# Fitting a minibinder to the helical surface of PerR

A surface that mixes hydrophobic side chains with charged ones poses a chemical problem: a binder has to cover the greasy parts while leaving each charge with either water or a suitable partner. The site on PerR, the bacterial peroxide-responsive repressor, is such a surface, made of helices and nearby loops.

Target sequence: MNKRNTIQRSLVLETVQELQCHATADEIYDTIVKKHPNVSRGTVYRNLNLLSDIGEIRKIEMPSGADRFDHQCHEHYHARCLKCGRVFDVEMEFIADMEKNIKNTHGFEFIGHDVIFKGICLECNT

Starting minibinder: PTAEERQVAAMIDRYVARVQEQARRNVEQAAKEGRTLRGIRARFERILRQIYDDGDPSEERRRELQEIMERFWREANAEIERRRRQ

Here is the predicted structure of the unmutated complex.
Amino acid sequence: MNKRNTIQRSLVLETVQELQCHATADEIYDTIVKKHPNVSRGTVYRNLNLLSDIGEIRKIEMPSGADRFDHQCHEHYHARCLKCGRVFDVEMEFIADMEKNIKNTHGFEFIGHDVIFKGICLECNT
Amino acid sequence: PTAEERQVAAMIDRYVARVQEQARRNVEQAAKEGRTLRGIRARFERILRQIYDDGDPSEERRRELQEIMERFWREANAEIERRRRQ
């Protein structure tokens, strides 16, 4: 009986939506386990990935560090502070056809792109 | 059906609809760019299978999944054919 898996997925989705931050899978798990101690880390990770595949949330793949999860499904860009590691939304026009500028595709079928700007946030720069 | 069963069924339907719309958009974009649909179909089927296996792995739902896949592929091929004639 796998109905519990679908209900646990709803719990994971609600947690991402309530946090409204760029949380890692571990941070989401830590939040869930406080009220639902029998939910496994693997269950949370699997459901985060499936929810991302479905398009209910967006996974932000980081070049270094843990992936983060965003309740906002519209495409947008991010910045990571190199001193504190925090991730911020970047307000700019999304460049939907950026992949068309790639001259040597190496035979790839491109399915999208992410941009992570790197810098030092205000708090860390003061 | 129980309240839990109704809740799970509604969640399955919602997720399936989301994935169908996502796949439809991806097919349309691939058709415009002249790209193959093979990866889109494989991903669509994998995600749907996960949704059904997690929620309701009954034979009825497996037939529903097969019907969705057959309709999706038929519609995708029709879109490709239509664009080639234009």

All structures and binding outcomes here were predicted, not measured.

In the starting model, binder helix 1 lay across target T6, I7, S10 and I54, while helix 2 reached target N5, R9, L50 and D53. Each step made an edit to the working design, meaning the best design so far, which at first was the starting minibinder.

## 1. R35I

For the R35I variant, binding was expected to be weaker than the working design's. R35, in a binder loop, had rested against target E109 and formed a salt bridge with it. Isoleucine kept the contact but could not pair with the charge, which probably explained the loss. Arginine stayed.

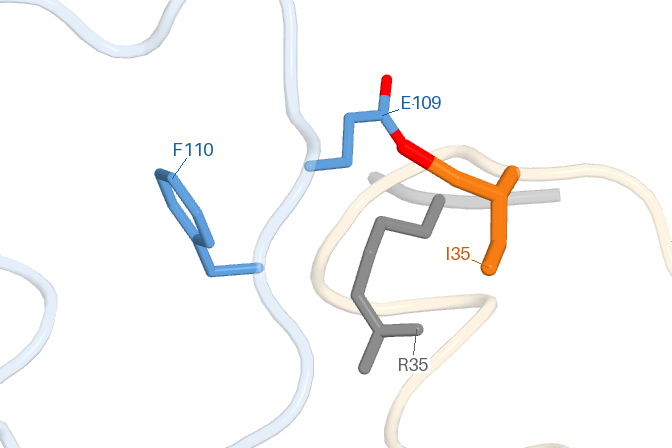
R35I near target E109 and F110, with the old side chain in gray, the new one in orange and target residues in blue. The close-ups each come from a single predicted structure, whose polar contacts are dashed; the discussion ignores those that don't recur across predictions.

## 2. R43H

The predicted consequence of R43H was preserved binding. On binder helix 2, R43 had made a salt bridge to target D53 and a hydrogen bond to its backbone. Histidine, shorter and mostly neutral, simply leaned against D53, suggesting that those polar bonds were replaceable. With no gain, the edit was not carried forward.

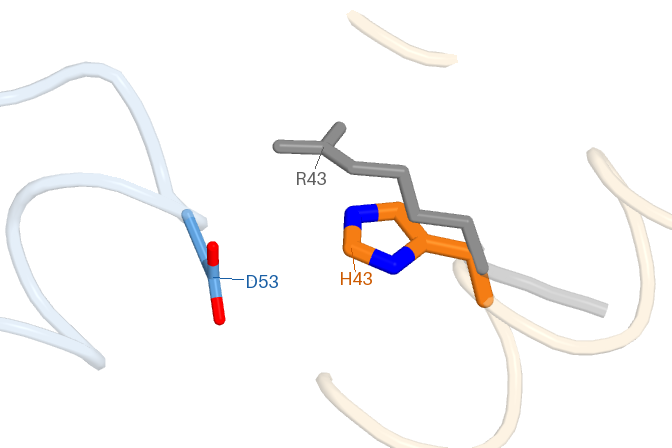
R43H beside target D53.

## 3. D53S

The modelled interaction of the D53S variant lost a great deal of strength against the working design. The binder's own D53, on helix 2, had hydrogen-bonded through its backbone to target N2. With serine there, the binder could not be placed reliably on the target. Serine offers the same backbone groups, so that contact did not explain the result. Aspartate was retained.

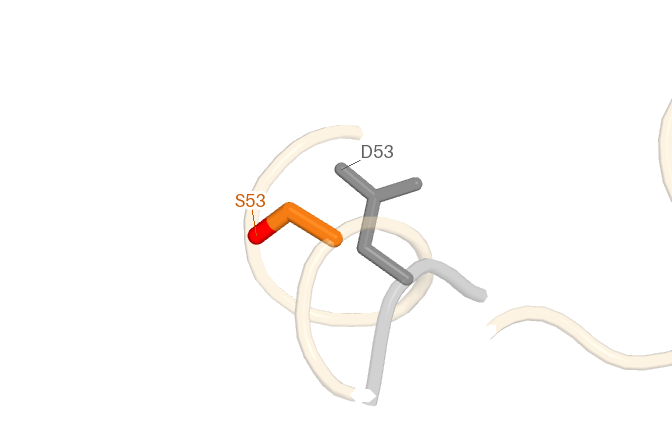
D53S, with the variant laid onto the earlier design's pose and no target residue near enough to draw.

## 4. R18S

The R18S variant's engagement with the target was predicted to intensify. R18, on binder helix 1, had lain against target I54 and E56 and formed a salt bridge with the latter. Serine made a hydrogen bond to E56 instead, while binder D56 gained a contact with target N2 and a salt bridge to target K3. A small polar side chain may have let the binder settle better while still partnering the carboxylate. R18S entered the working design.

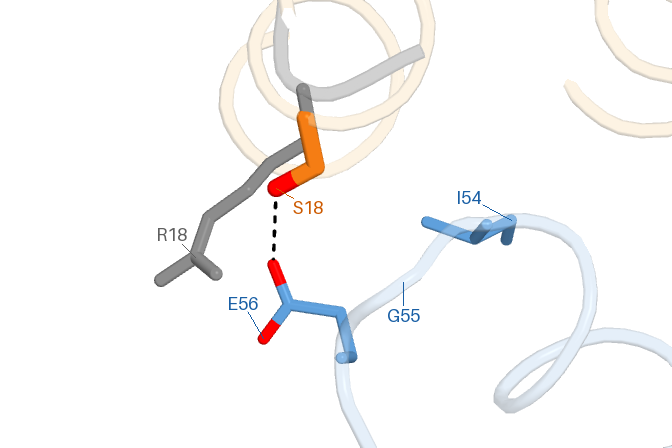
R18S beside target I54, G55 and E56.

## 5. Q22Y

With Q22Y, expected binding was on par with the working design's. Q22, on binder helix 1, had only grazed target D53, I54 and G55, whereas the tyrosine ring pressed against them. However, binder I51 lost contact with target I54, and binder D56 lost its salt bridge to target K3. The gains and losses may have cancelled, and glutamine stayed.

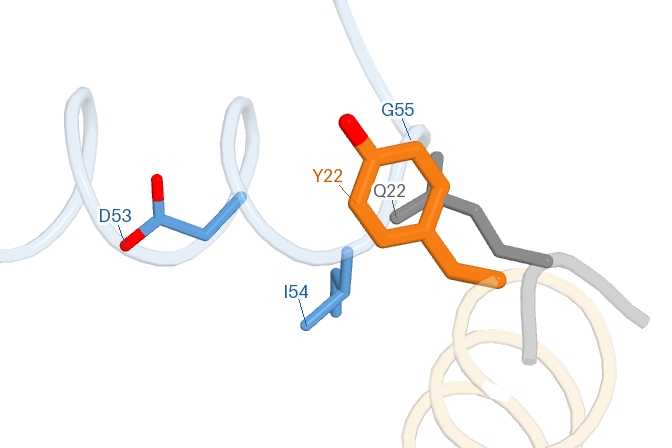
Q22Y beside target D53, I54 and G55.

## 6. M11L

The computed consequence of M11L was strengthened binding. On binder helix 1, leucine covered target T6 and S10, as methionine had. Binder E5 gained a salt bridge to target K3 as binder D56 lost one, and binder Q22 met target I54 as binder I51 left it. Binder Y15 also parted from target L51. These exchanges offered no clear cause for the gain. M11L joined R18S in the working design.

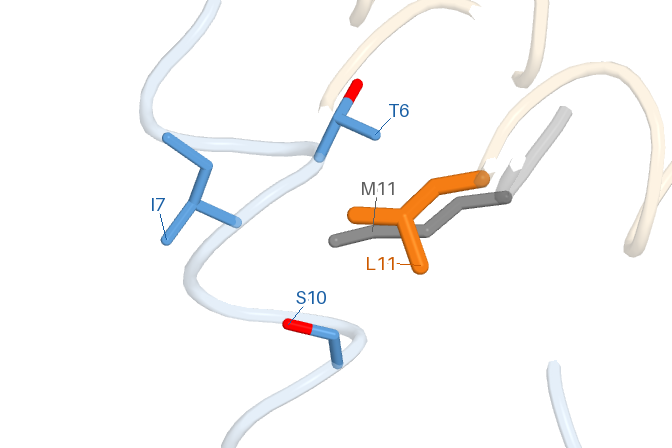
M11L near target T6, I7 and S10.

## 7. D54E

The D54E variant's predicted interaction kept the strength of the working design. Glutamate preserved this helix 2 position's contact with target N5 and salt bridge to target R9. The backbone hydrogen bonds from binder positions 54 and 55 to target T6 disappeared, while binder Y15 gained a bond to the backbone of target S10. Keeping the negative charge may have made the extra length tolerable. The edit was not adopted.

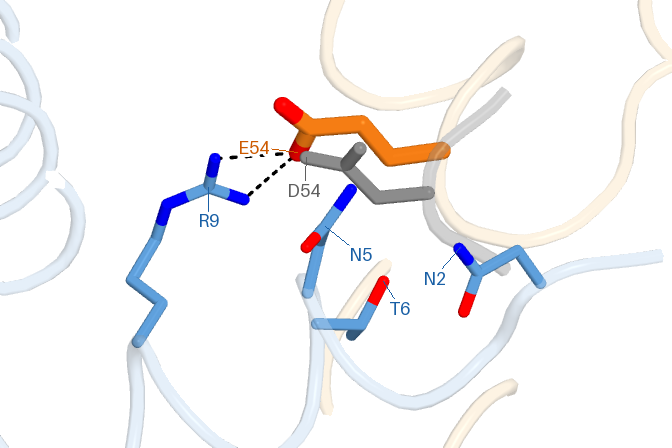
D54E among target N2, N5, T6 and R9.

## 8. I12V

With I12V, engagement with the target was expected to intensify. I12, on binder helix 1, had just brushed target T6, and valine made no lasting target contact. Elsewhere, binder I47 came to rest on target L50, and binder E5 lost its salt bridge to target K3. Any benefit was probably indirect, perhaps because the smaller side chain changed how the helices sat. The working design became M11L/I12V/R18S.

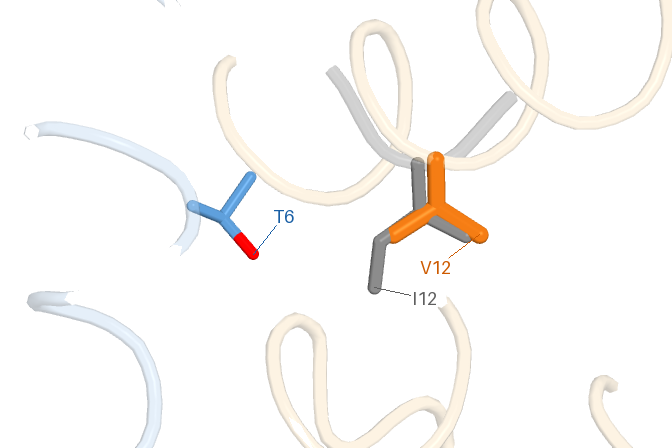
I12V near target T6.

## 9. S18I

For the S18I variant, predicted binding was far weaker than the working design's. Isoleucine still touched target I54 and E56 but lacked serine's hydrogen bond to E56. Binder I47 also came away from target L50 and D53, and new contacts from binder E4, E5 and R43 did not compensate. A bulky hydrocarbon probably crowded the carboxylate without partnering it. Serine, which had now outperformed both larger residues, stayed.

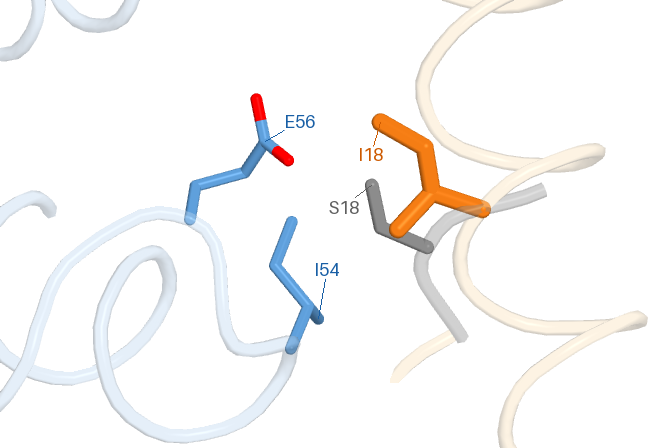
S18I beside target I54 and E56.

## 10. E4D

The modelled consequence of E4D was preserved binding. E4, near the start of binder helix 1, had only skimmed target I7, and the shorter aspartate found no stable partner. An acid has little to offer an isoleucine, so there was probably little to lose. The working design was unchanged.

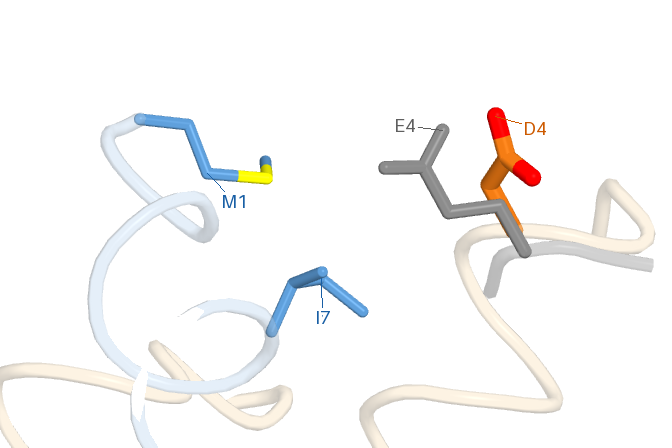
E4D near target M1 and I7.

## 11. R14M

The computed interaction of the R14M variant matched the working design's in strength. R14, on binder helix 1, had formed a salt bridge with target E56. Methionine gave this up for a glancing contact with target L13, and binder Q7 lost touch with target I7. The bridge apparently added little, as is common where water competes for the charges. The edit was set aside.

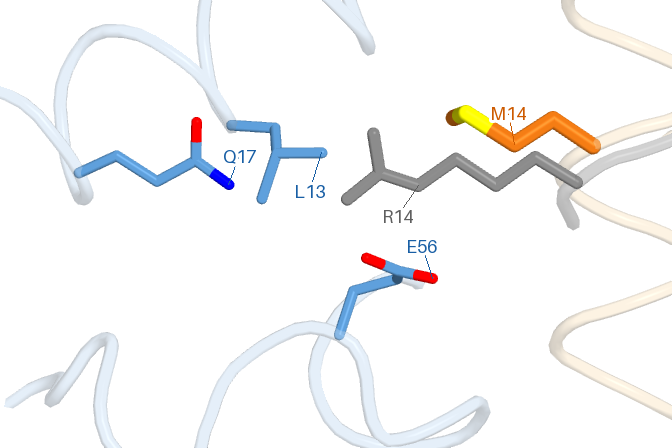
R14M near target L13, Q17 and E56.

## 12. E33N

The E33N variant's engagement with the target was predicted to remain steady. At the far end of binder helix 1, E33 had lain against target I111. Asparagine instead touched target E109 and hydrogen-bonded to it, as an amide can with a carboxylate. The trade seemed even, and glutamate stayed.

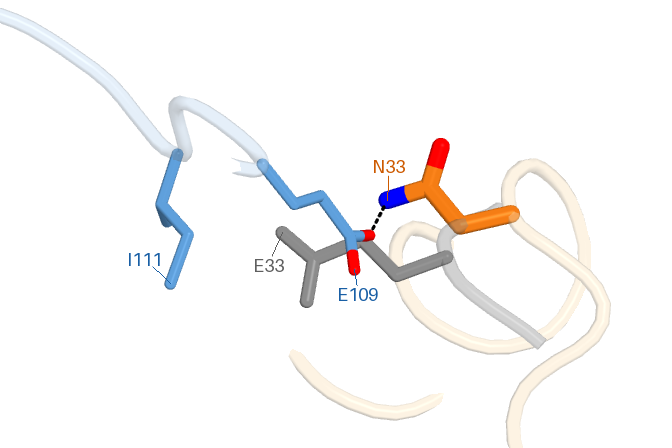
E33N beside target E109 and I111.

## 13. Q22Y

When Q22Y was tried on M11L/I12V/R18S, expected binding was far weaker than the working design's. Binder Q22 had by now settled against target I54. The variant took a different pose, with tyrosine lying on target I111 and hydrogen-bonding to the backbone of target F110 and I111. The same edit had been neutral in step 5, so the intervening edits may have left less room for the ring. It was discarded.

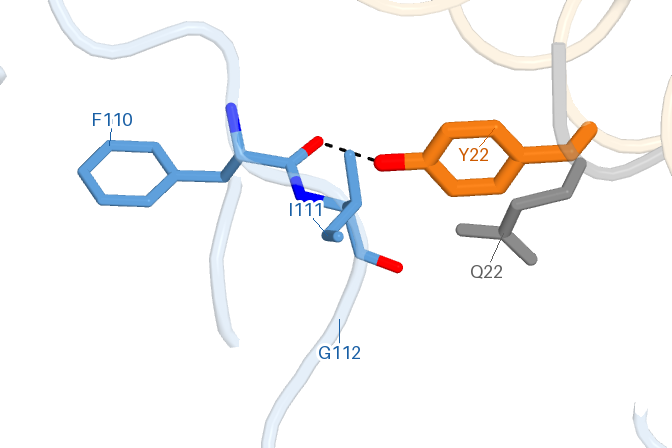
Q22Y near target F110, I111 and G112, with the old binder laid onto the new pose.

## 14. D54T

The predicted consequence of D54T was weakened binding. Binder D54 had touched and hydrogen-bonded to target N5, bonded through its backbone to target T6, and paired with target R9. Threonine held none of these contacts, and the pose shifted, taking binder S18 and V19 off target I54, though some contacts formed elsewhere. Since glutamate had been tolerated, the missing carboxylate was a plausible cause. Aspartate stayed.

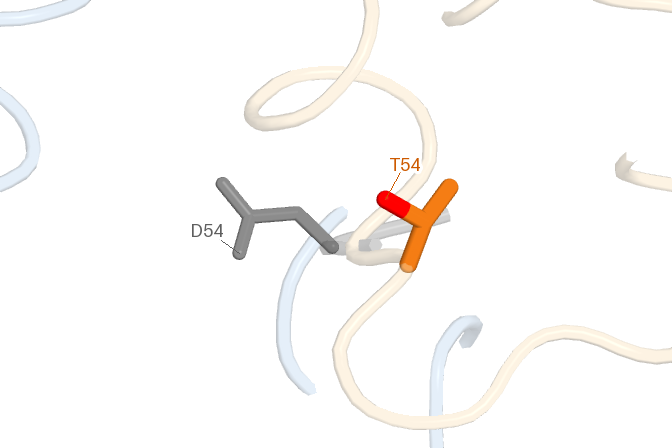
D54T, with the old binder laid onto the new pose and no target residue near enough to draw.

## 15. E4M

The E4M variant's modelled interaction kept the strength of the working design. Binder E4 had been at the fringe of target I7, and methionine, although hydrophobic, made no persistent contact with the target. Together with E4D, this suggested that the position contributed little. The edit was not kept.

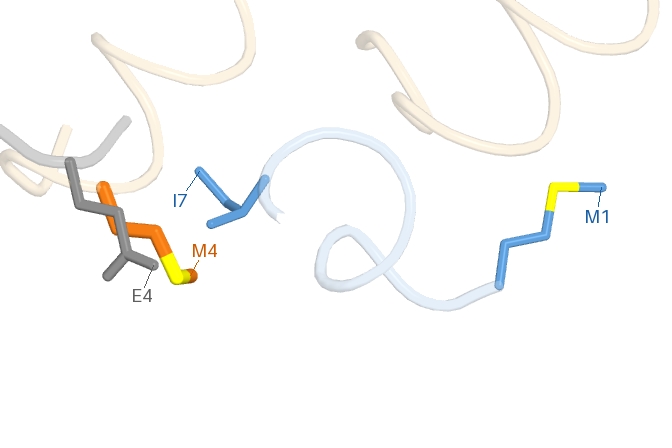
E4M near target M1 and I7.

## 16. R14K

With R14K, engagement with the target was expected to hold steady. Lysine retained the positive charge and the salt bridge to target E56. Uncharged methionine had done about as well, so the result probably reflected a tolerant position more than a need for that bridge. Arginine remained.

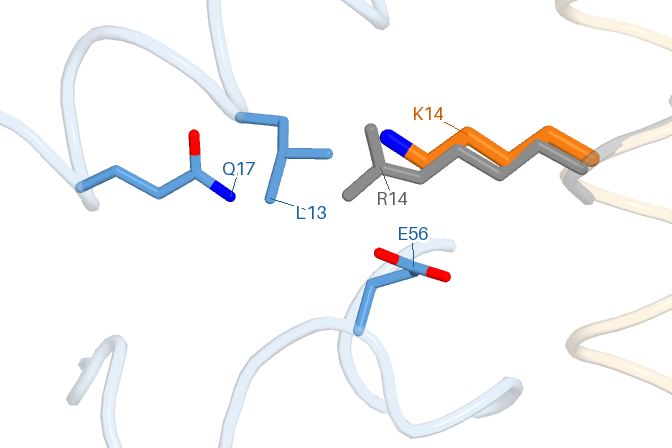
R14K near target L13, Q17 and E56.

## 17. L11G

For the L11G variant, predicted binding was on par with the working design's. Leucine had covered target T6 and S10, whereas glycine scarcely reached T6. Meanwhile, binder E4 met target I7, and binder Y15 gained a hydrogen bond to target S10 and a contact with target L51. These may have compensated, so hydrophobic bulk at binder position 11 did not appear essential. Leucine was kept.

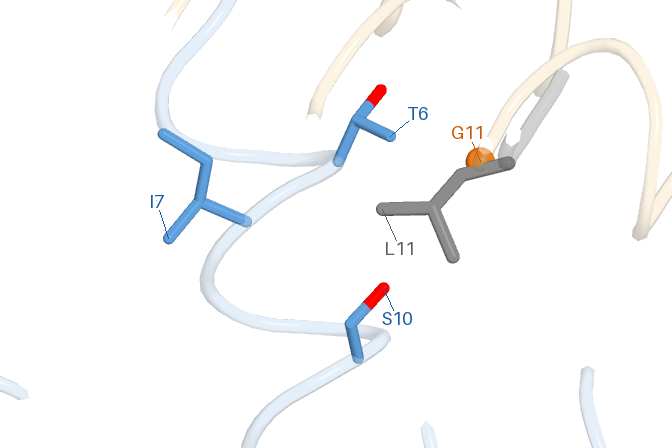
L11G near target T6, I7 and S10.

## What PerR wants from a binder

The best design was M11L/I12V/R18S, which was predicted to bind far better than the start and had a confidently modelled interface.

Final sequence: PTAEERQVAALVDRYVASVQEQARRNVEQAAKEGRTLRGIRARFERILRQIYDDGDPSEERRRELQEIMERFWREANAEIERRRRQ

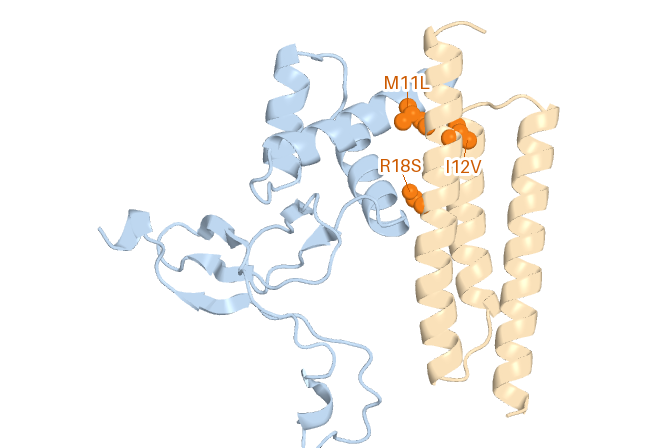
The whole final complex, with the target in pale blue, the binder in pale orange and the side chains of M11L/I12V/R18S as orange spheres.

The predictions favored a binder that covered the exposed hydrophobic residues. Binder Q7 and V8 lay on target I7, binder Y15, S18, V19 and Q22 surrounded target I54, and binder I47 and Q50 covered target L50. Most of these positions were never edited, so their roles were inferred from contacts alone.

The clearest preferences were for a small hydrogen-bond donor at binder position 18, facing target E56, and an acid at binder position 54, facing target N5 and R9. On the starting binder, the predictions also favored arginine over isoleucine at 35, opposite target E109, and strongly favored aspartate over serine at 53. Leucine over methionine at binder position 11 and valine over isoleucine at 12 helped for less evident reasons, and glycine later matched that leucine. Binder positions 4, 14, 33 and 43 tolerated the edits tried.

The changes to avoid, according to the predictions, were hydrophobic bulk at binder position 18, tyrosine at 22 once glutamine had settled on target I54, and loss of the acids at binder positions 53 and 54. Salt bridges had to be judged individually, since those from binder R14, R18 and R43 could each be given up without a predicted cost.